Researcher: The binder covers a surface made mostly of strands, with adjoining loops, on an archaeal DUF2283 domain-containing protein.

The target sequence is MEIEYLNYDEQTDHLTIYKSEEKIVSNIDTGLAILSLNKRKEIVGIEFMGATQNFKVPLDILKNLQGCRVEMRYNPSTKILIINAILEYQHKESPIVCSYENFDMGNTAFTQKFACSIS

The starting minibinder is GITTFKVIAMKPLTEKRVLILAKIFLFQNLGKKVSLSEIKLYKDGKDYIFEYDGEEYLIKIEQ

Co-folded model of the target and the binder:
């Protein structure tokens, strides 16, 4: 059974985006987001804290989400992680773009992408 | 031993934030979407212990 890994909690204003069938072993709390890592230290989940308040996502999109695409890019020279999430409802898209400075994920650049949908 | 959840905190955590983390950890480990009222939180020095459904868990806060 596939567990729903794209969820918006209106009472807390938290948006959860998890890559399906991944075991999470650790978390990084950056303040506005919680980044969830598997045993290979890959980011396989994100909890955005304050989706409407901090990230300005329209509530109608959040309450009616159909899908999400996530891209994460890490630069080891600057120690900056950039996250782009595209939230989807019908023909509407709403982006979340954030960057995290002083984010040490090692010395190797990476780009990670995943998508999820509500079924 | 006690089931331990590790979190790297880039900023100091309030007790309210730790309760939210406990909810997240329960979902990540058990697949259970629980309300914050179902979780009892106790301070353990600089770390926290929480109880849900008769089980205790340790939250280890680093950095």
């Amino acid at each position: 059974m596939e567990i729903e890994y794209l969820n918006y909690d209106e009472q807390t204003d938290h948006l959860t985006i998890y890559k399906s069938e991944e075991k999470i072993v650790s978390n990084i709390d950056t303040g506005l987001a919680i980044l969830s890592l598997n045993k290979r230290k890959e980011i396989v989940g994100i909890e955005f804290m304050g989706a409407t308040q901090n990230f300005k996502v329209p509530l109608d999109i959040l309450k009616n989400l159909q899908g999400c695409r996530v891209e994460m890019r890490y630069n080891p020279s600057t120690k900056i992680l950039i996250i782009n999430a595209i939230l989807e409802y019908q023909h509407k898209e709403s982006p979340i773009v954030c960057s995290y400075e002083n984010f040490d994920m090692g010395n190797t650049a990476f780009t990670q992408k995943f998508a999820c949908s509500i079924s | 031993g006690i089931t331990t959840f590790k979190v790297i905190a880039m900023k100091p955590l309030t007790e309210k934030r730790v309760l939210i983390l406990a909810k997240i950890f329960l979902f990540q480990n058990l697949g259970k979407k629980v309300s914050l009222s179902e979780i009892k939180l106790y301070k353990d020095g600089k770390d926290y212990i929480f109880e849900y459904d008769g089980e205790e868990y340790l939250i280890k806060i680093e950095q």

How do they meet?

Modeller: Every structure and outcome here is computed, and none is measured. The binder's first strand pairs with the target's backbone at Asn27 and Asp29, while its first helix stretches from the target's Met49 to Tyr5. Each candidate is compared with the parent, the best design so far.

Researcher: What happens with Arg17 to His and Gln28 to Thr, both in the binder's helix?

Modeller: The calculation strongly disfavors the pair. In the parent, Arg17 forms a salt bridge with the target's Asp29, and Gln28 hydrogen-bonds to its Tyr18, Asn27 and Ser36. The candidate has no reliable placement, and either replacement could be responsible.

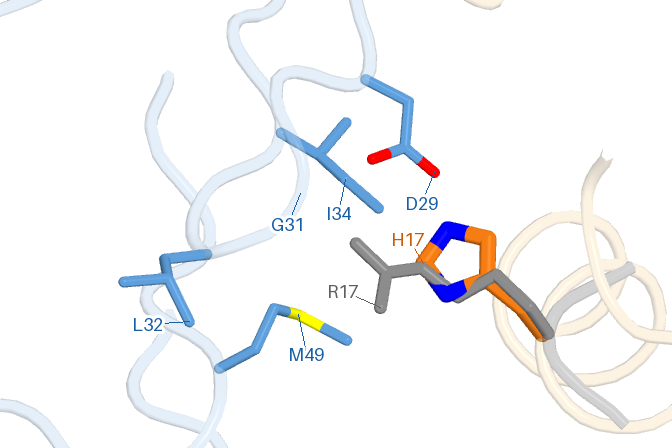
Arg17 to His, laid onto the parent's pose near the target's Asp29, Gly31 and Met49, with the old side chain gray, the new one orange and target residues blue. Only one of the repeated predictions is pictured each time, with dashes for its possible hydrogen bonds; the text goes by what most predictions agree on, which may be fewer bonds.

Researcher: And Leu13 to Glu, in a loop, with Phe27 to Met?

Modeller: That is expected to hurt. Leu13 only grazes the target's Asp29, but Phe27 rests against its Ile3, Tyr5 and Tyr18. The new fit is uncertain. Methionine may fill that aromatic patch less well, or glutamate may repel Asp29.

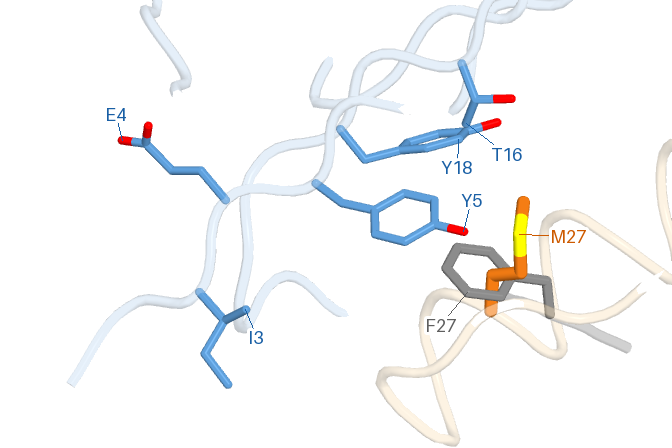
Phe27 to Met beside the target's Ile3, Tyr5 and Tyr18.

Researcher: How about Leu21 to Met in the helix and Lys33 to Leu in a loop?

Modeller: These are disfavored. Leu21 lies against the target's Ile34, while Lys33 just brushes its Glu4 and Asn7. With no dependable model of the new complex, the contacts leave the cause open.

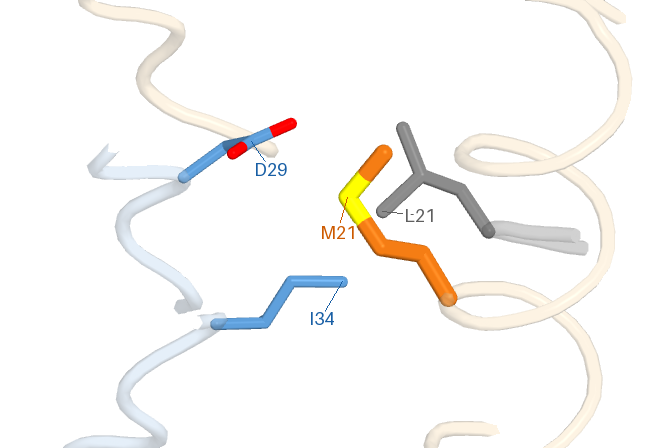
Leu21 to Met near the target's Asp29 and Ile34.

Researcher: Suppose we take Leu13 to Phe and Phe27 to Gly.

Modeller: The calculation goes against it, and the binder's position becomes unclear. Glycine has no side chain to cover the target's Ile3, Tyr5 and Tyr18. That plausibly matters more than the marginal contact of Leu13, though neither change is isolated.

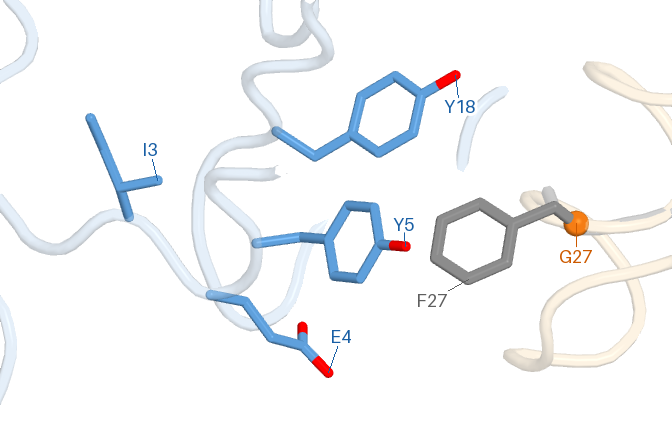
Phe27 to Gly with the target's Ile3, Tyr5 and Tyr18.

Researcher: What does Arg17 to His do alone?

Modeller: It is expected to hurt, though less than when paired with Thr28. Besides pairing with the target's Asp29, arginine hydrogen-bonds to its Gly31 backbone and leans on Met49. Histidine, shorter and mostly neutral, probably cannot do all this, and no clear binding arrangement emerges.

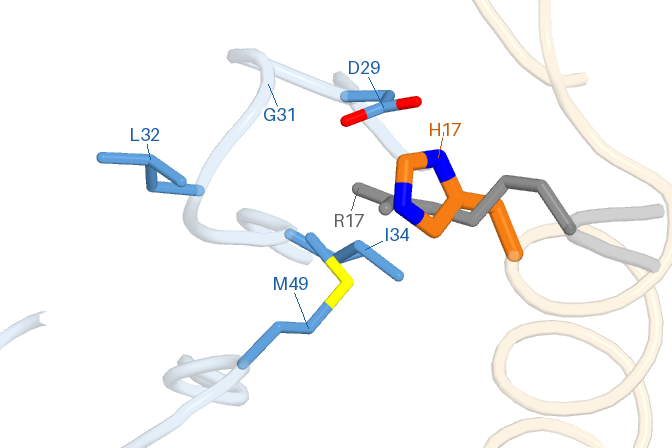
Arg17 to His among the target's Asp29, Gly31 and Met49.

Researcher: And Ile24 to Gln in the binder's helix?

Modeller: Glutamine is disfavored, leaving the docking uncertain. The binder's Ile24 sits against the target's Glu47. A polar group might suit that neighbor, but perhaps this one is too long for the space.

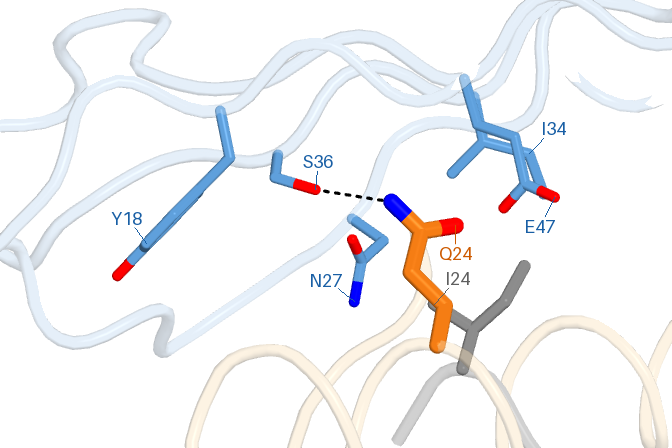
Ile24 to Gln near the target's Tyr18, Asn27, Ser36 and Glu47.

Researcher: What about Ile8 to Val in the strand, with Gln28 to Val?

Modeller: Together they are expected to hurt, and the model cannot place the candidate reliably. Ile8 pairs with the target's backbone and touches its Ile28, which valine may reach less well. At binder position 28, valine offers no side-chain hydrogen bonds, and its branching, like threonine's, tends to suit helices poorly.

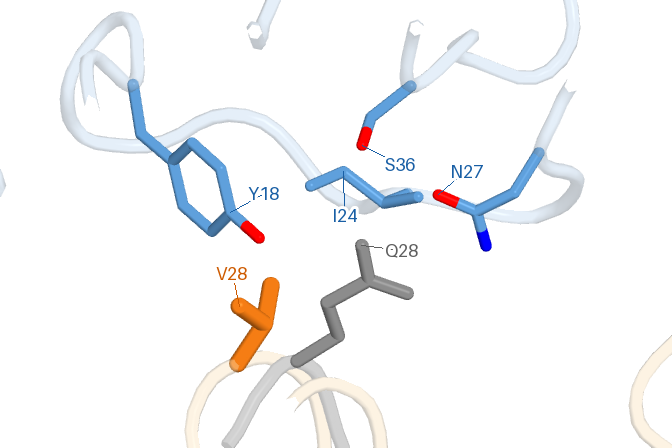
Gln28 to Val, laid onto the parent's pose by the target's Tyr18, Ile24, Asn27 and Ser36.

Researcher: How do Ile8 to Lys and Met10 to Phe fare?

Modeller: The calculation disfavors them and finds no trustworthy fit. Both original side chains cover the target's Ile28, and Met10, in the loop after the strand, also reaches its Thr30 and Phe103. A charge or a rigid ring may sit badly on this largely nonpolar patch.

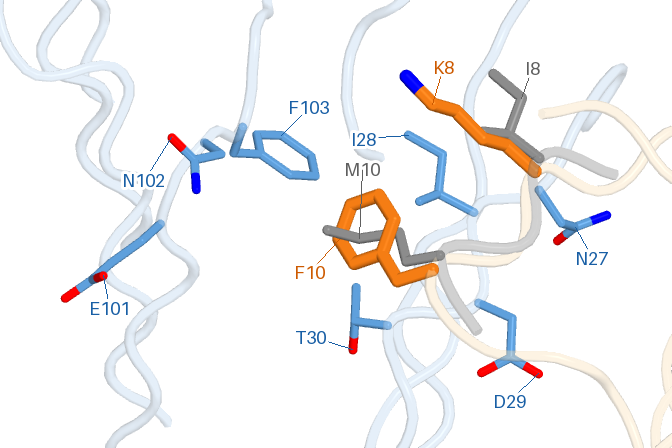
Ile8 to Lys and Met10 to Phe near the target's Ile28, Thr30 and Phe103.

Researcher: Consider Leu21 to Tyr with Ile24 to Ser.

Modeller: This pair is expected to help and becomes the parent. Tyr21 keeps leucine's contact with the target's Ile34 and adds a hydrogen bond to its Asp29. Ser24 hydrogen-bonds to the target's Glu47, where isoleucine only packed. The binder's Lys6 also gains a backbone bond to the target's Val25, while Gln28 loses its bond to the target's Tyr18. Both new hydroxyls find acidic partners, which may explain the gain.

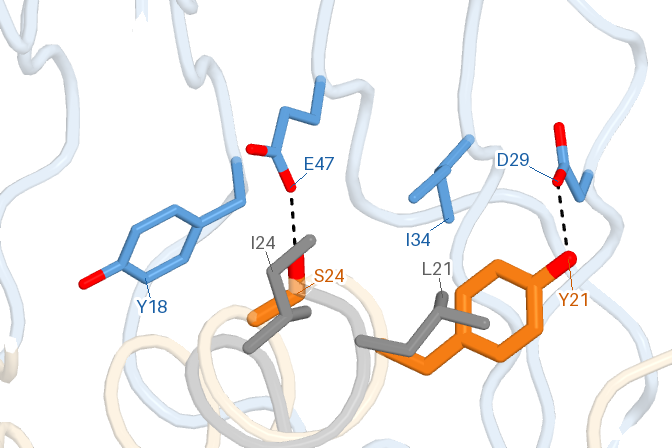
Leu21 to Tyr and Ile24 to Ser with the target's Asp29, Ile34 and Glu47.

Researcher: What of Ile20 to Arg, also in the helix?

Modeller: It is expected to hurt badly. Ile20 contacts the target's His14 in the starting design, and its Ile34 and Met49 lie nearby. A long, charged side chain may not fit there, though the new complex is too uncertain to show this.

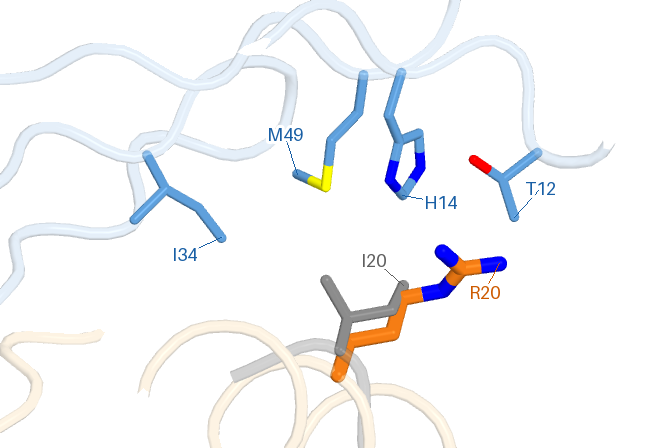
Ile20 to Arg near the target's His14, Ile34 and Met49.

Researcher: And Gln28 to Gly with Lys33 to His?

Modeller: The calculation strongly favors this candidate, so it is the new parent. Gln28 gives up its hydrogen bond to the target's Ser36 and its packing around Tyr18, while Gly28 bonds backbone to backbone with the target's Ile24. His33 lies against the target's Tyr5, replacing lysine's links to Glu4 and Asn7. The binder's Phe5 gains contact with the target's Ile24, Val25 and Ser26, although its Lys23 loses a salt bridge to the target's Asp9. Glycine may let the helix approach more closely, but the credit belongs to the pair.

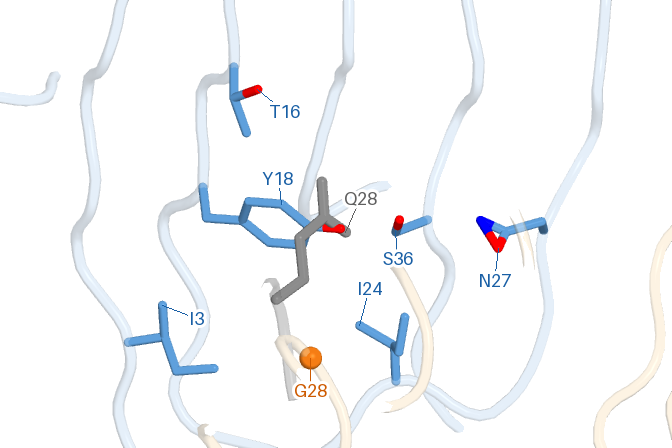
Gln28 to Gly beside the target's Tyr18, Ile24 and Ser36.

Researcher: What follows from Phe5 to Trp in the strand and Tyr21 to Phe?

Modeller: They are heavily disfavored, with no convincing placement. Phe5 lies along the target from Ile24 to Asn27, where tryptophan may be too bulky. Phe21 lacks the hydroxyl that bonds to the target's Asp29. Either could account for the drop.

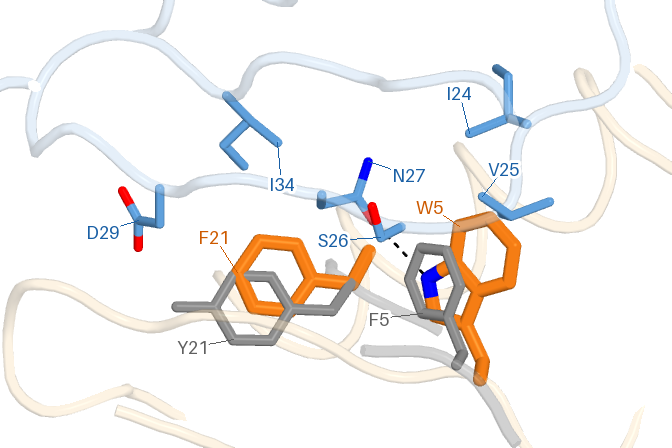
Phe5 to Trp and Tyr21 to Phe with the target's Ile24 to Asn27, Asp29 and Ile34.

Researcher: How about Lys6 to Asn in the strand, plus Met10 to Ser?

Modeller: These are expected to hurt greatly, and the arrangement is left unresolved. Lys6 binds the target's Asn27 through its backbone, but asparagine is a poorer strand former. Serine is probably too small to cover the target's Ile28 and Thr30 as Met10 does.

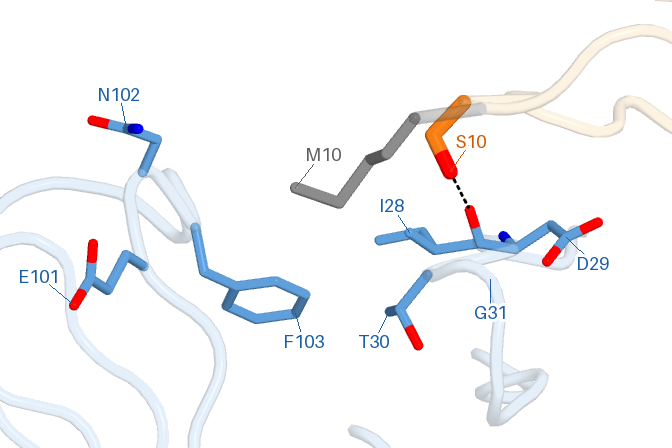
Met10 to Ser near the target's Ile28, Thr30 and Phe103.

Researcher: And Thr4 to Val, in the same strand?

Modeller: Valine is favored and carries forward into the parent. Neither residue keeps steady contact with the target, so the contacts do not explain the gain. Valine may stabilize the binder's own strand.

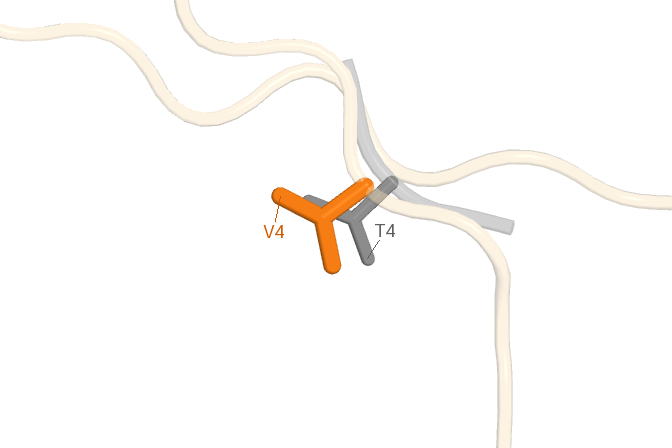
Thr4 to Val, with no target residue close enough to be drawn.

Researcher: What does Asn29 to Glu do in the binder's helix?

Modeller: The calculation weighs heavily against it. Asn29 touches the target's Lys23 and hydrogen-bonds to its Ile24 backbone. Glutamate gains a salt bridge with that lysine, but the bonds from binder positions 28 and 29 to the target's Ile24 disappear. The charge pair apparently cannot make up for them.

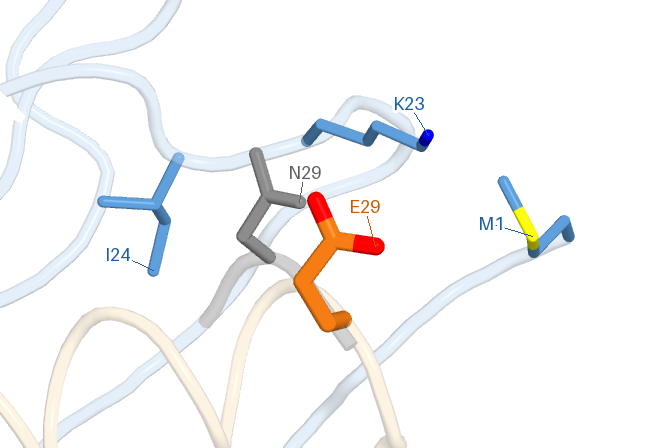
Asn29 to Glu beside the target's Lys23 and Ile24.

Researcher: Suppose we combine Phe5 to Tyr and Ile8 to Asp.

Modeller: That is expected to hurt substantially. The binder shifts, and Tyr5 meets the target's Asn27 and Ile34, leaving Ile24 to Ser26. Asp8 loses isoleucine's strand pairing and packing, and the backbone bond from Met10 to the target's Asp29 goes too. An acid near Asp29 may disrupt the pairing, though tyrosine could share the blame.

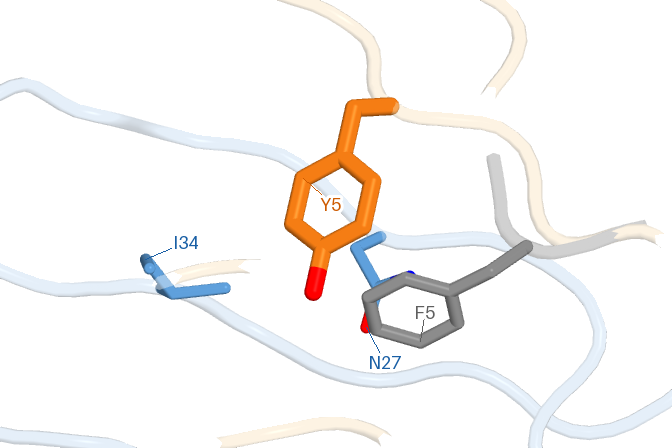
Phe5 to Tyr, with the old binder laid onto the new pose, near the target's Asn27 and Ile34.

Researcher: And Arg17 to Ile?

Modeller: Isoleucine is strongly disfavored and yields no dependable complex. It cannot reproduce arginine's bonds to the target's Asp29 and Gly31. Together with the histidine result, this suggests the position needs reach and positive charge.

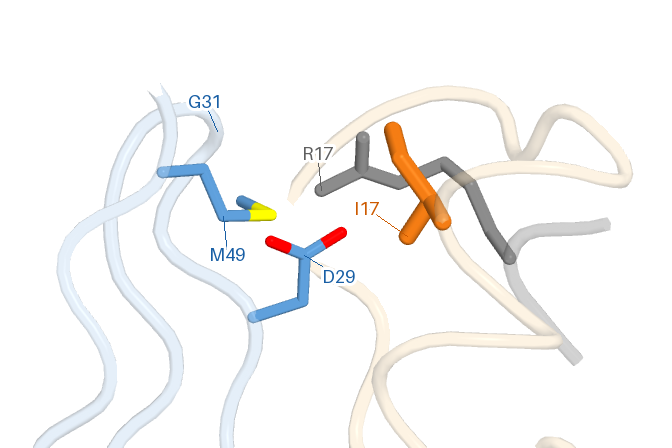
Arg17 to Ile with the target's Asp29, Gly31 and Met49.

Researcher: What about Phe5 to Met, with Lys11 to Ser in the loop?

Modeller: The pair is expected to hurt a great deal. Met5 keeps the target's Ser26 and Asn27 but loses its Ile24 and Val25. Ser11 only skims the target's Gly31, where lysine rested. Hydrogen bonds from the binder's Ser24 and Gly28 to the target's Asn27 and Ile24 also vanish, suggesting a looser helix.

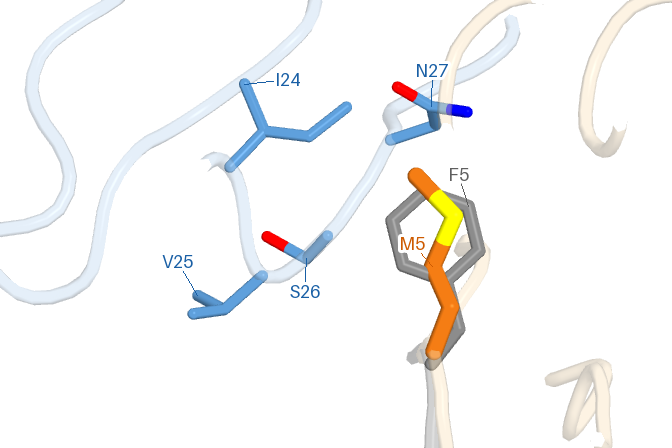
Phe5 to Met along the target's Ile24, Val25, Ser26 and Asn27.

Researcher: How does Lys6 to Ala fare?

Modeller: The calculation disfavors it. Alanine retains the backbone bond to the target's Asn27 and adds one to its Val25, while the binder's Met10 stops packing against the target's Asp29. These contacts do not clearly explain the decline.

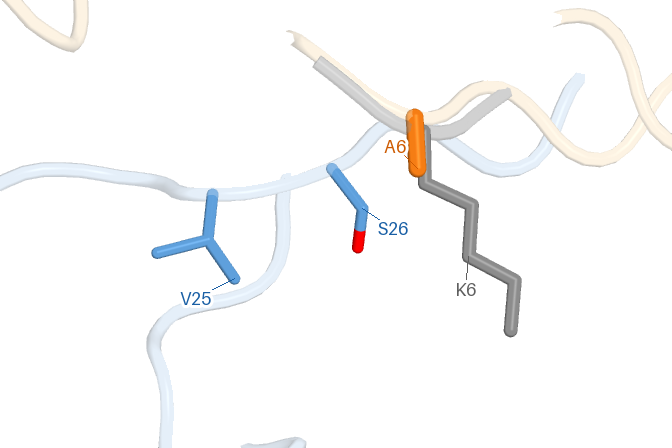
Lys6 to Ala near the target's Val25 and Ser26.

Researcher: Which design comes out best, and what does this target want?

Modeller: The design carrying Thr4 to Val, Leu21 to Tyr, Ile24 to Ser, Gln28 to Gly and Lys33 to His is strongly favored over the start, and its interface is confidently predicted.

Its sequence is GITVFKVIAMKPLTEKRVLIYAKSFLFGNLGKHVSLSEIKLYKDGKDYIFEYDGEEYLIKIEQ

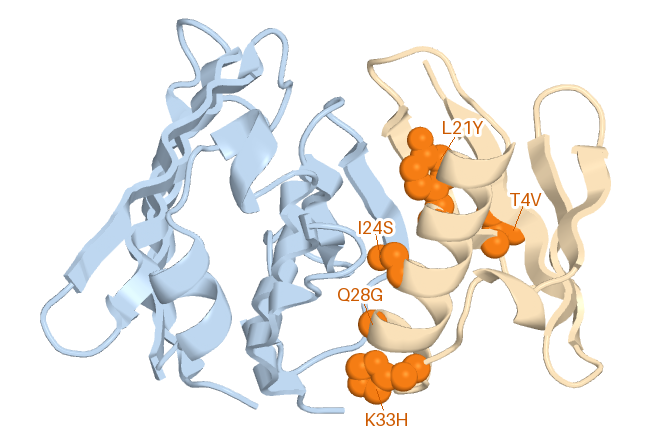
The final complex, with the target pale blue, the binder pale orange and side chains that differ from the start as orange spheres.

The predictions favor a binder that pairs its backbone with the target's Asn27 and Asp29 through Lys6, Ile8 and Met10. Nonpolar side chains support that pairing, with Phe5 along the target's Ile24 to Asn27, Ile8 on its Ile28, and Met10 on its Thr30 and Phe103.

In the helix, they favor Arg17 and Tyr21 as partners for the target's Asp29, nonpolar Ile20 against its Ile34, and aromatic Phe27 over its Ile3, Tyr5 and Tyr18. Small residues suit binder positions 24 and 28. Ser24 ends up bonding to the target's Tyr18, Asn27 and Ser36, the original partners of Gln28, while Gly28 and Asn29 hold the target's Ile24 backbone. Several of these preferences rest on paired replacements and are less certain individually.

The calculations argue against replacing Arg17 with shorter side chains, putting charge at binder positions 8 or 20, or trading the backbone bonds around Asn29 for a salt bridge.